Researcher: A phenylalanine on a helix of YhbY, a bacterial RNA-binding protein involved in ribosome assembly, marks the site this nanobody faces.

The target is: MTSKQRAFLKGLAANIEPVLQIGKSCVTPELTNAVAETFNTRELVKLHILQNCTDDGREMAQVLAERTGSEVVQVIGSMIVLYKADKKNPKILLPGVKYPKERPTDTKKAVAKKPTTKR

The starting binder is: QVQLVESGGGMVQPGGSLRLSCAASGFTVYDNGMSWVRRAPGKGPEWVSTISARDGRTSYADSVKGRFTISRDNAKNTLYLQMNSLKPEDTALYYCATLLPEGGKQILHWGQGTQVTVSS

Predicted starting complex, target first:
């Protein structure tokens, strides 16, 4: 992951809410499975570390990423952000990446619209 | 039926200012984080700025810090980008963007964009 790609994902991560919480038991097989299942419908996942979990946030993020085949985007405060590309049908287009054309039809016509001129 | 409509682009000289608008429908800008993304000619998308849901914390790419300001008007459901001290490298098609769940999937939405051209 390039520094431009990481910055892009970090910028987008502010758009999302945490969908999973890390509680008293910290990282468990059940949490790991929940993270893996969340990646079935998302490429960018945010977790909130609750105060009753005292394990190191960066170590927990690394474990979750390794076990789910994802990458750590950010660990800041009580939040962990993970990224896993949908290789067949990516929804988040990263800078500098050429994507396969999984949609053979272009639903958008090639004609670009010009901005509305003032006046 | 999520829609994002960008406007306010135009041609300005270096050092000039523009204010971009993004009218949102089908969701609220208050409950969702909103970003500005730009695409210069022949280049891939570049993240510019984000304002977070509810508390409205802002962040900026290093290339625009101190020159650009993101804001929103929750009553008008509209996102703004104030661009000051514009440079030729700011020339791009500017999009507002958001990640929304749609049919149970995380989808990146953006509009048609508004062109900003900075040239002498």
């Amino acid at each position: 992951m390039t520094s431009k790609q990481r910055a892009f994902l970090k910028g987008l991560a502010a758009n999302i809410e945490p969908v999973l919480q890390i509680g008293k038991s910290c990282v468990t097989p059940e949490l790991t499975n929940a993270v893996a299942e969340t990646f079935n419908t998302r490429e960018l996942v945010k977790l909130h570390i609750l105060q009753n979990c005292t394990d190191d946030g960066r170590e927990m993020a690394q474990v979750l990423a390794e076990r789910t085949g994802s990458e750590v985007v950010q660990v800041i405060g009580s939040m962990i952000v993970l990224y896993k590309a949908d290789k067949k049908n990516p929804k988040i287009l990263l800078p500098g990446v050429k994507y396969p054309k999984e949609r053979p039809t272009d639903t958008k016509k090639a004609v670009a619209k010009k901005p509305t001129t003032k006046r | 039926q999520v829609q994002l409509v960008e406007s306010g682009g135009g041609m300005v000289q270096p050092g000039g200012s523009l204010r971009l608008s993004c009218a949102a429908s089908g969701f609220t800008v208050y409950d969702n984080g909103m970003s500005w993304v730009r695409r210069a000619p022949g280049k891939g998308p570049e993240w510019v700025s984000t304002i977070s849901a509810r508390d409205g914390r802002t962040s900026y790419a290093d290339s625009v810090k101190g020159r650009f300001t993101i804001s929103r008007d929750n009553a008008k459901n509209t996102l703004y980008l104030q661009m000051n001290s514009l440079k030729p490298e700011d020339t791009a098609l500017y999009y507002c963007a958001t990640l929304l769940p749609e049919g149970g999937k995380q989808i990146l939405h953006w509009g048609q964009g508004t062109q900003v051209t900075v040239s002498s």

How do they meet?

Modeller: Numbering each chain sequentially, that phenylalanine is target F8, which lies against binder framework residues V37 and W47. CDR1 and CDR2 meet target G11, A14, N15 and E17, while CDR3 reaches I16, T41 through L44, K91 and I92. All structures and binding changes here are computed predictions, not measurements. Each variant swaps binder residues in the parent, the best design so far, and is compared with it.

Researcher: In CDR3, G104 grazes target T41, while Q106 rests on R42 and hydrogen-bonds to the backbones of T41, E43 and L44. Does G104→Y + Q106→L weaken the interaction?

Modeller: Yes, the predicted interaction weakens, and no reliable pose emerges. Leucine lacks glutamine's hydrogen-bonding amide, and tyrosine may restrict the loop.

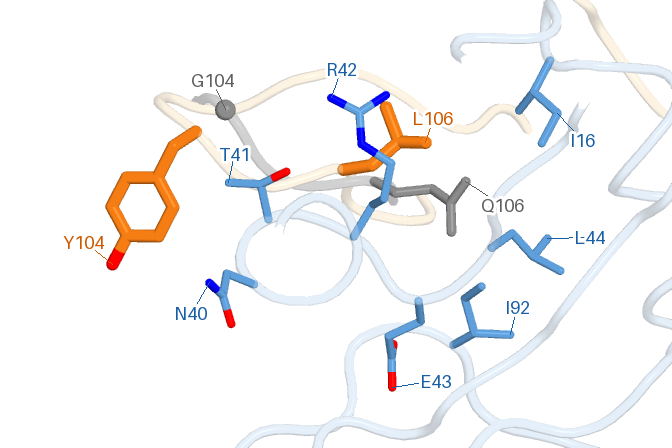
G104→Y + Q106→L near target T41 through L44, with old side chains gray, new ones orange and target residues blue. The close-ups each come from a single predicted structure, whose polar contacts are dashed; only those that persist from model to model count as bonds in the text.

Researcher: S52 in CDR2 brushes target A14, and P101 in CDR3 has no lasting contact. True or false: S52→L + P101→F changes binding very little.

Modeller: False; predicted binding improves greatly, and this becomes the parent. L52 lies against target A14 and N15, and F101 against T41 and R42. The binder shifts, bringing its P45 onto target F8 and its L108 onto target L12, while its I107 eases off K91. The larger hydrophobic side chains probably bury more surface, though their contributions cannot be separated.

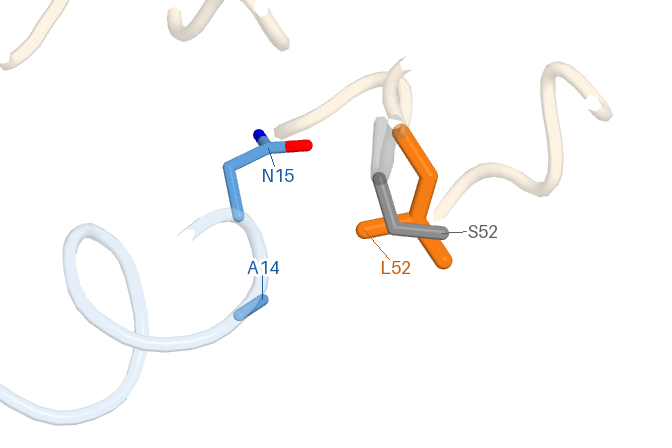
S52→L beside target A14 and N15.

Researcher: L52 now covers target A14 and N15, and Q106 still holds T41 through L44. Does L52→T + Q106→L compromise binding?

Modeller: Yes, it compromises modelled binding. In a shifted pose, T52 only skims its partners and binder K105 meets target T41. L106 keeps the T41 backbone bond and R42 contact but loses the bonds to E43 and L44, which suggests those need the amide.

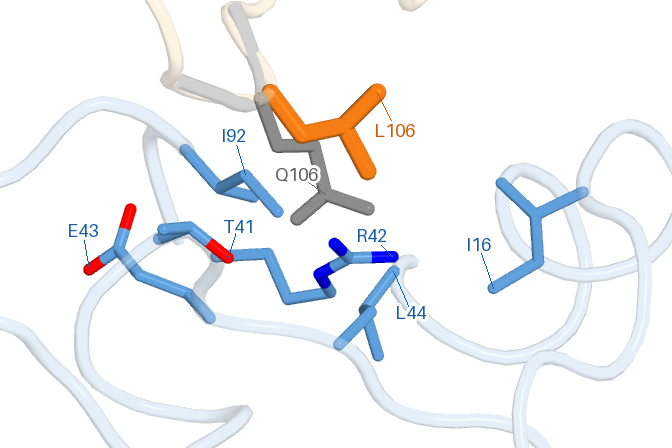
Q106→L beside target T41, R42, E43 and L44.

Researcher: F101 leans on target T41 and R42, and L108 on L12. True or false: F101→V + L108→K would boost affinity.

Modeller: False; expected affinity falls sharply, with no dependable pose. Valine offers less surface, and lysine probably brings charge into a hydrophobic patch.

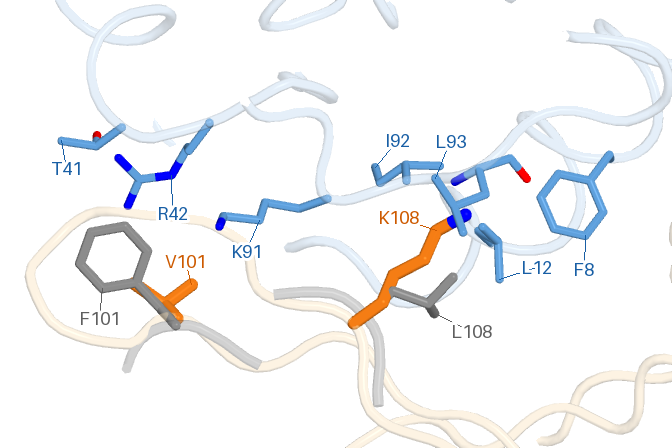
F101→V + L108→K laid onto the parent's pose, near target L12, T41 and R42.

Researcher: M34 in CDR1 grazes target N15, and L99 in CDR3 nestles among target L12, I16 and I92. Does M34→Y + L99→V weaken the interaction?

Modeller: Yes, the computed interaction is far weaker, and the placement is uncertain. Valine may fall short of that cluster, and since position 34 usually points into a nanobody's core, tyrosine could disturb the fold.

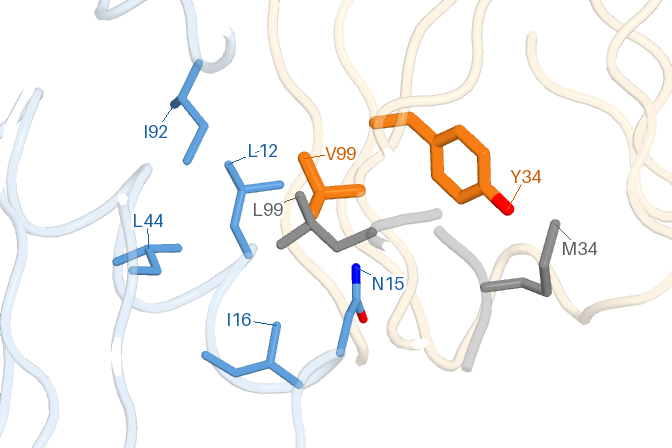
M34→Y + L99→V near target L12, N15, I16 and I92.

Researcher: Q106 bonds to the target backbone, and I107 brushes target K91. True or false: Q106→K + I107→Q changes binding very little.

Modeller: False; predicted binding deteriorates badly, leaving no trustworthy pose. Lysine cannot both donate and accept hydrogen bonds as the amide does, and target R42 may repel it.

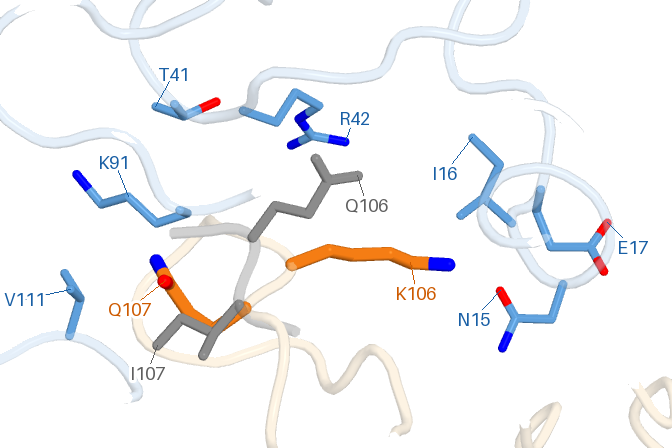
Q106→K + I107→Q near target T41, R42 and K91.

Researcher: With Q106 against target R42 and L108 against L12, does Q106→F + L108→W compromise binding?

Modeller: Yes, severely in the prediction, and the new contacts are unclear. Phenylalanine gives up the amide, and both rings may be too bulky here.

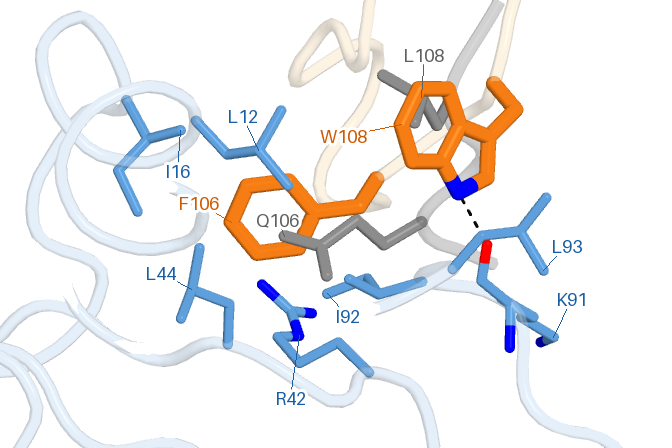
Q106→F + L108→W near target L12, R42, L44 and I92.

Researcher: L52 meets target A14 and N15, and L108 meets L12. True or false: L52→Y + L108→Q would boost affinity.

Modeller: False; predicted affinity goes down. Y52 keeps only A14, and Q108 merely skims target F8, L12 and K91 through L93, although a shift brings binder W110 onto L93. A polar amide probably suits this largely greasy patch poorly.

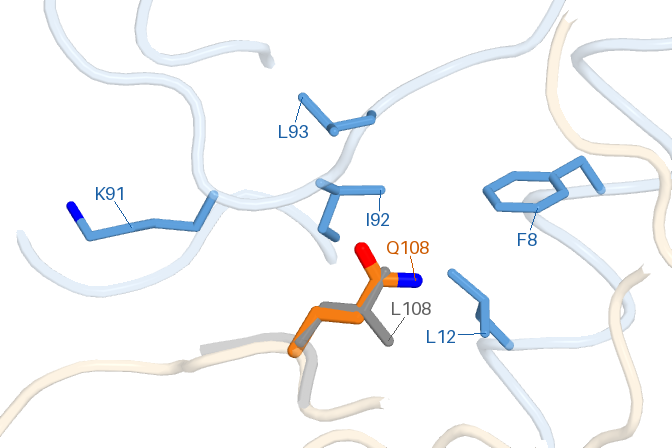
L108→Q among target F8, L12, K91, I92 and L93.

Researcher: S35 in CDR1 lightly touches target G11 and L12, and the backbone of A53 in CDR2 bonds to target N15. Does S35→G + A53→K weaken the interaction?

Modeller: No, the modelled interaction is essentially unaffected, so the parent stays. The pose moves and G35 has no stable contact. K53 keeps the N15 bond, adds another to its backbone and forms a salt bridge with target E17. Exposed salt bridges often bring little, or losing the serine may cancel a gain.

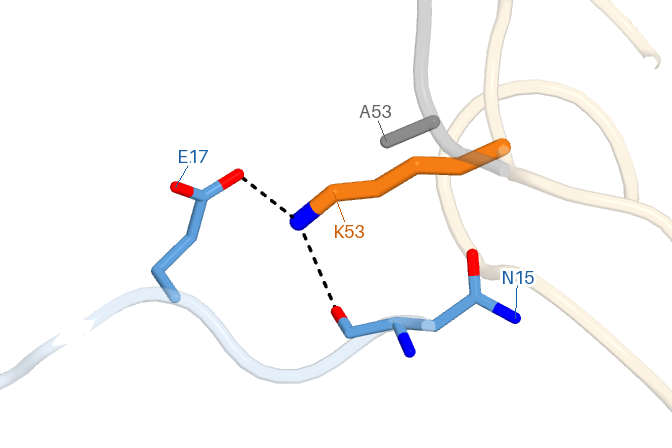
A53→K beside target N15 and E17.

Researcher: S35 skims target G11 and L12, as G104 does T41. True or false: S35→R + G104→S changes binding very little.

Modeller: False; computed binding deteriorates greatly, without a credible pose. Arginine probably lacks room against the helix, and serine may hinder a turn that glycine allows.

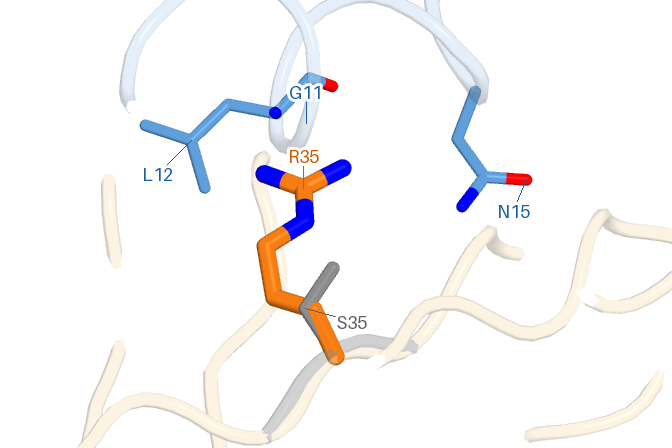
S35→R laid onto the parent's pose, near target G11, L12 and N15.

Researcher: G33 in CDR1 grazes target N15, and Q106 holds T41 through L44. Does G33→Y + Q106→I compromise binding?

Modeller: Yes, predicted binding suffers heavily, and the pose is unresolved. Isoleucine cannot replace the amide's bonds, and tyrosine may crowd CDR1.

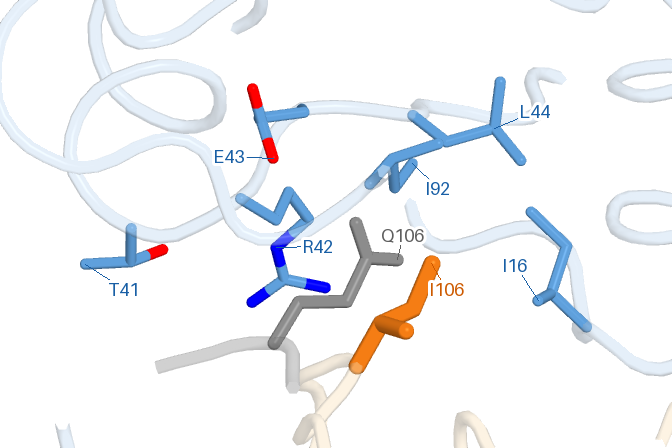
Q106→I beside target T41, R42, E43 and L44.

Researcher: T50 in CDR2 bonds to the backbone of target G11, as Q106 does to E43 and L44. True or false: T50→L + Q106→I would boost affinity.

Modeller: False; expected affinity drops steeply, with no convincing placement. Both swaps remove polar groups, probably costing hydrogen bonds in separate parts of the site.

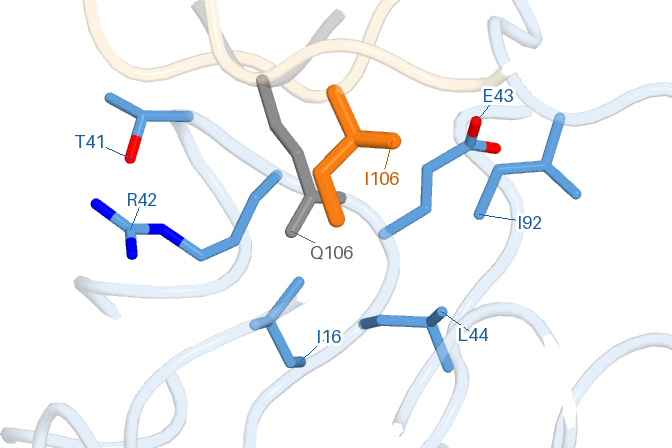
Q106→I near target I16, T41 through L44, and I92.

Researcher: L52 lies on target A14 and N15, and L108 on L12. Does L52→K + L108→F weaken the interaction?

Modeller: No, the predicted interaction tightens, and both swaps join the parent. K52 touches only A14, while F108 spans target L12 and I92. As the pose adjusts, binder P45 reaches target L94, binder T50 meets A14, and binder W47 bonds to the G11 backbone. The phenyl ring plausibly fills the hydrophobic patch better, though lysine may contribute too.

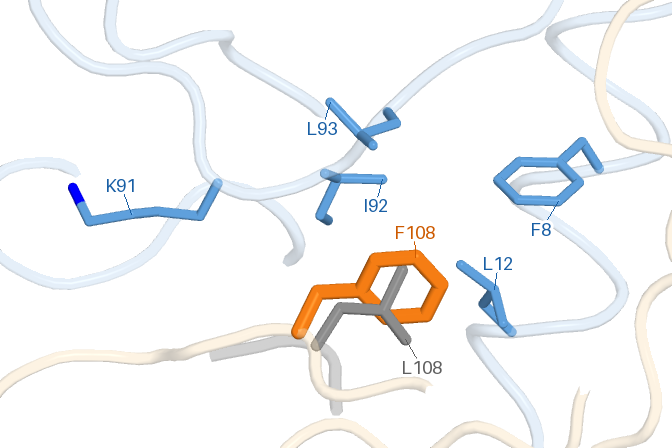
L108→F among target F8, L12, K91, I92 and L93.

Researcher: F108 now covers target L12 and I92, and G104 still brushes T41. True or false: G104→Y + F108→W changes binding very little.

Modeller: False; modelled binding deteriorates sharply, and no pose is dependable. Tryptophan may overfill the patch, or tyrosine may distort the loop.

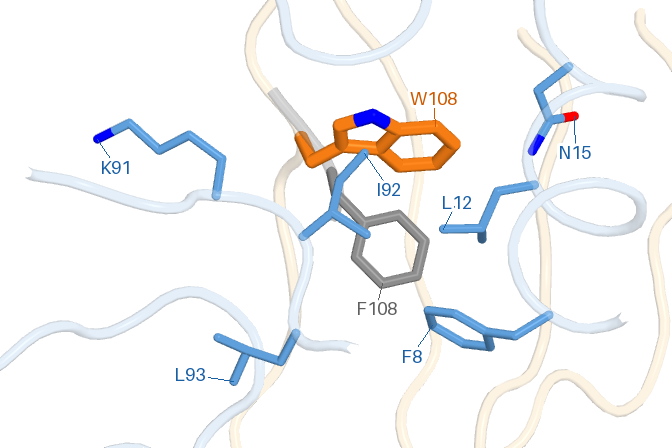
F108→W near target F8, L12, I92 and L93.

Researcher: Starting from those same contacts, does G104→R + F108→L compromise binding?

Modeller: Yes, the predicted loss is large. Yet R104 still grazes target T41, and L108 reaches L12 and I92. The shifted binder loses its W47 bond to target G11, while its L99 gains L12 and its K105 bonds to the N40 backbone. These contacts do not explain so large a drop.

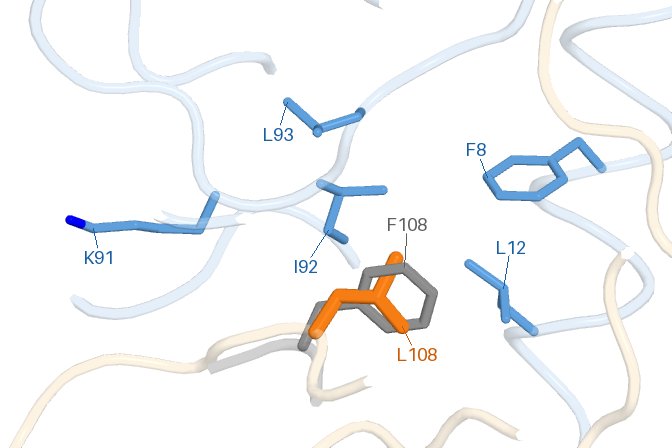
F108→L among target F8, L12, K91, I92 and L93.

Researcher: L99 rests on target I16 and I92, and Q106 on T41 through L44. True or false: L99→W + Q106→M would boost affinity.

Modeller: False; computed affinity is far lower, and the contacts are uncertain. Tryptophan may be too large, and methionine has glutamine's reach without its amide.

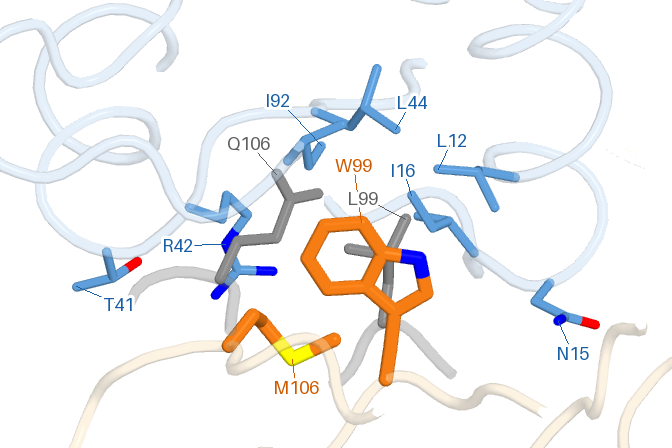
L99→W + Q106→M near target I16, R42, L44 and I92.

Researcher: Q106 pairs backbone to backbone with target T41, and F108 sits on L12 and I92. Does Q106→P + F108→L weaken the interaction?

Modeller: Yes, it greatly weakens the predicted interaction, with no settled pose. Proline lacks both the backbone NH and the side-chain amide, so it probably disrupts that bonding, while leucine may fill less of the patch.

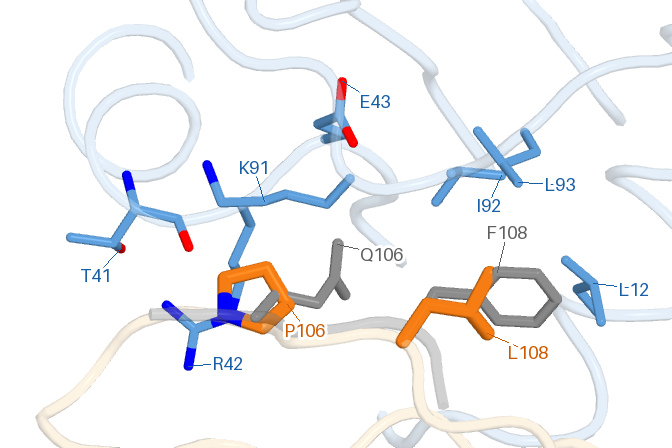
Q106→P + F108→L laid onto the parent's pose, near target L12, T41, R42 and I92.

Researcher: Again Q106 holds target T41 through L44, and F108 covers L12 and I92. True or false: Q106→Y + F108→M changes binding very little.

Modeller: False; expected binding is much poorer, and no pose is reliable. Tyrosine probably cannot put its hydroxyl where the amide sits, and methionine lacks the flat ring.

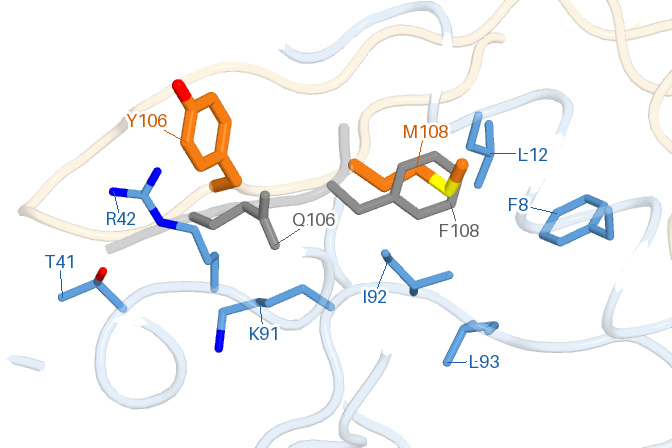
Q106→Y + F108→M near target L12, T41, R42 and I92.

Researcher: Which design ranks highest overall?

Modeller: The one carrying S52→K + P101→F + L108→F relative to the start. It is predicted to bind far better than the start, with a confidently modelled interface.

Its sequence is: QVQLVESGGGMVQPGGSLRLSCAASGFTVYDNGMSWVRRAPGKGPEWVSTIKARDGRTSYADSVKGRFTISRDNAKNTLYLQMNSLKPEDTALYYCATLLFEGGKQIFHWGQGTQVTVSS

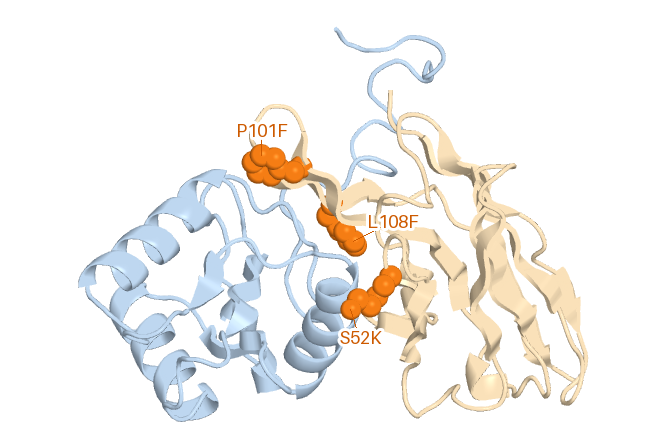
The final complex, with the target pale blue, the binder pale orange and side chains that differ from the start as orange spheres.

Researcher: What does this target want from a binder?

Modeller: The predictions favor well-fitted hydrophobic cover. Binder V37, P45 and W47 surround target F8, while binder L99, F108 and W110 cover target L12, I16, I92 and L93. A phenyl ring at binder 101 suits target T41 and R42. Binder 52 rests on target A14, where leucine and lysine both appear in improved variants.

They also favor keeping the polar anchors: binder S35 and the M34 backbone bonding to target N15, binder T50 and W47 to the G11 backbone, and binder Q106 to the backbones of target T41, E43 and L44. Every variant replacing Q106 or G104 ranks lower.

Because the swaps come in pairs, each preference is an inference. With that caution, the predictions favor keeping that glutamine and glycine, holding 99 to leucine's size, and avoiding bulky replacements at 33 through 35 and charge, polarity or tryptophan at 108.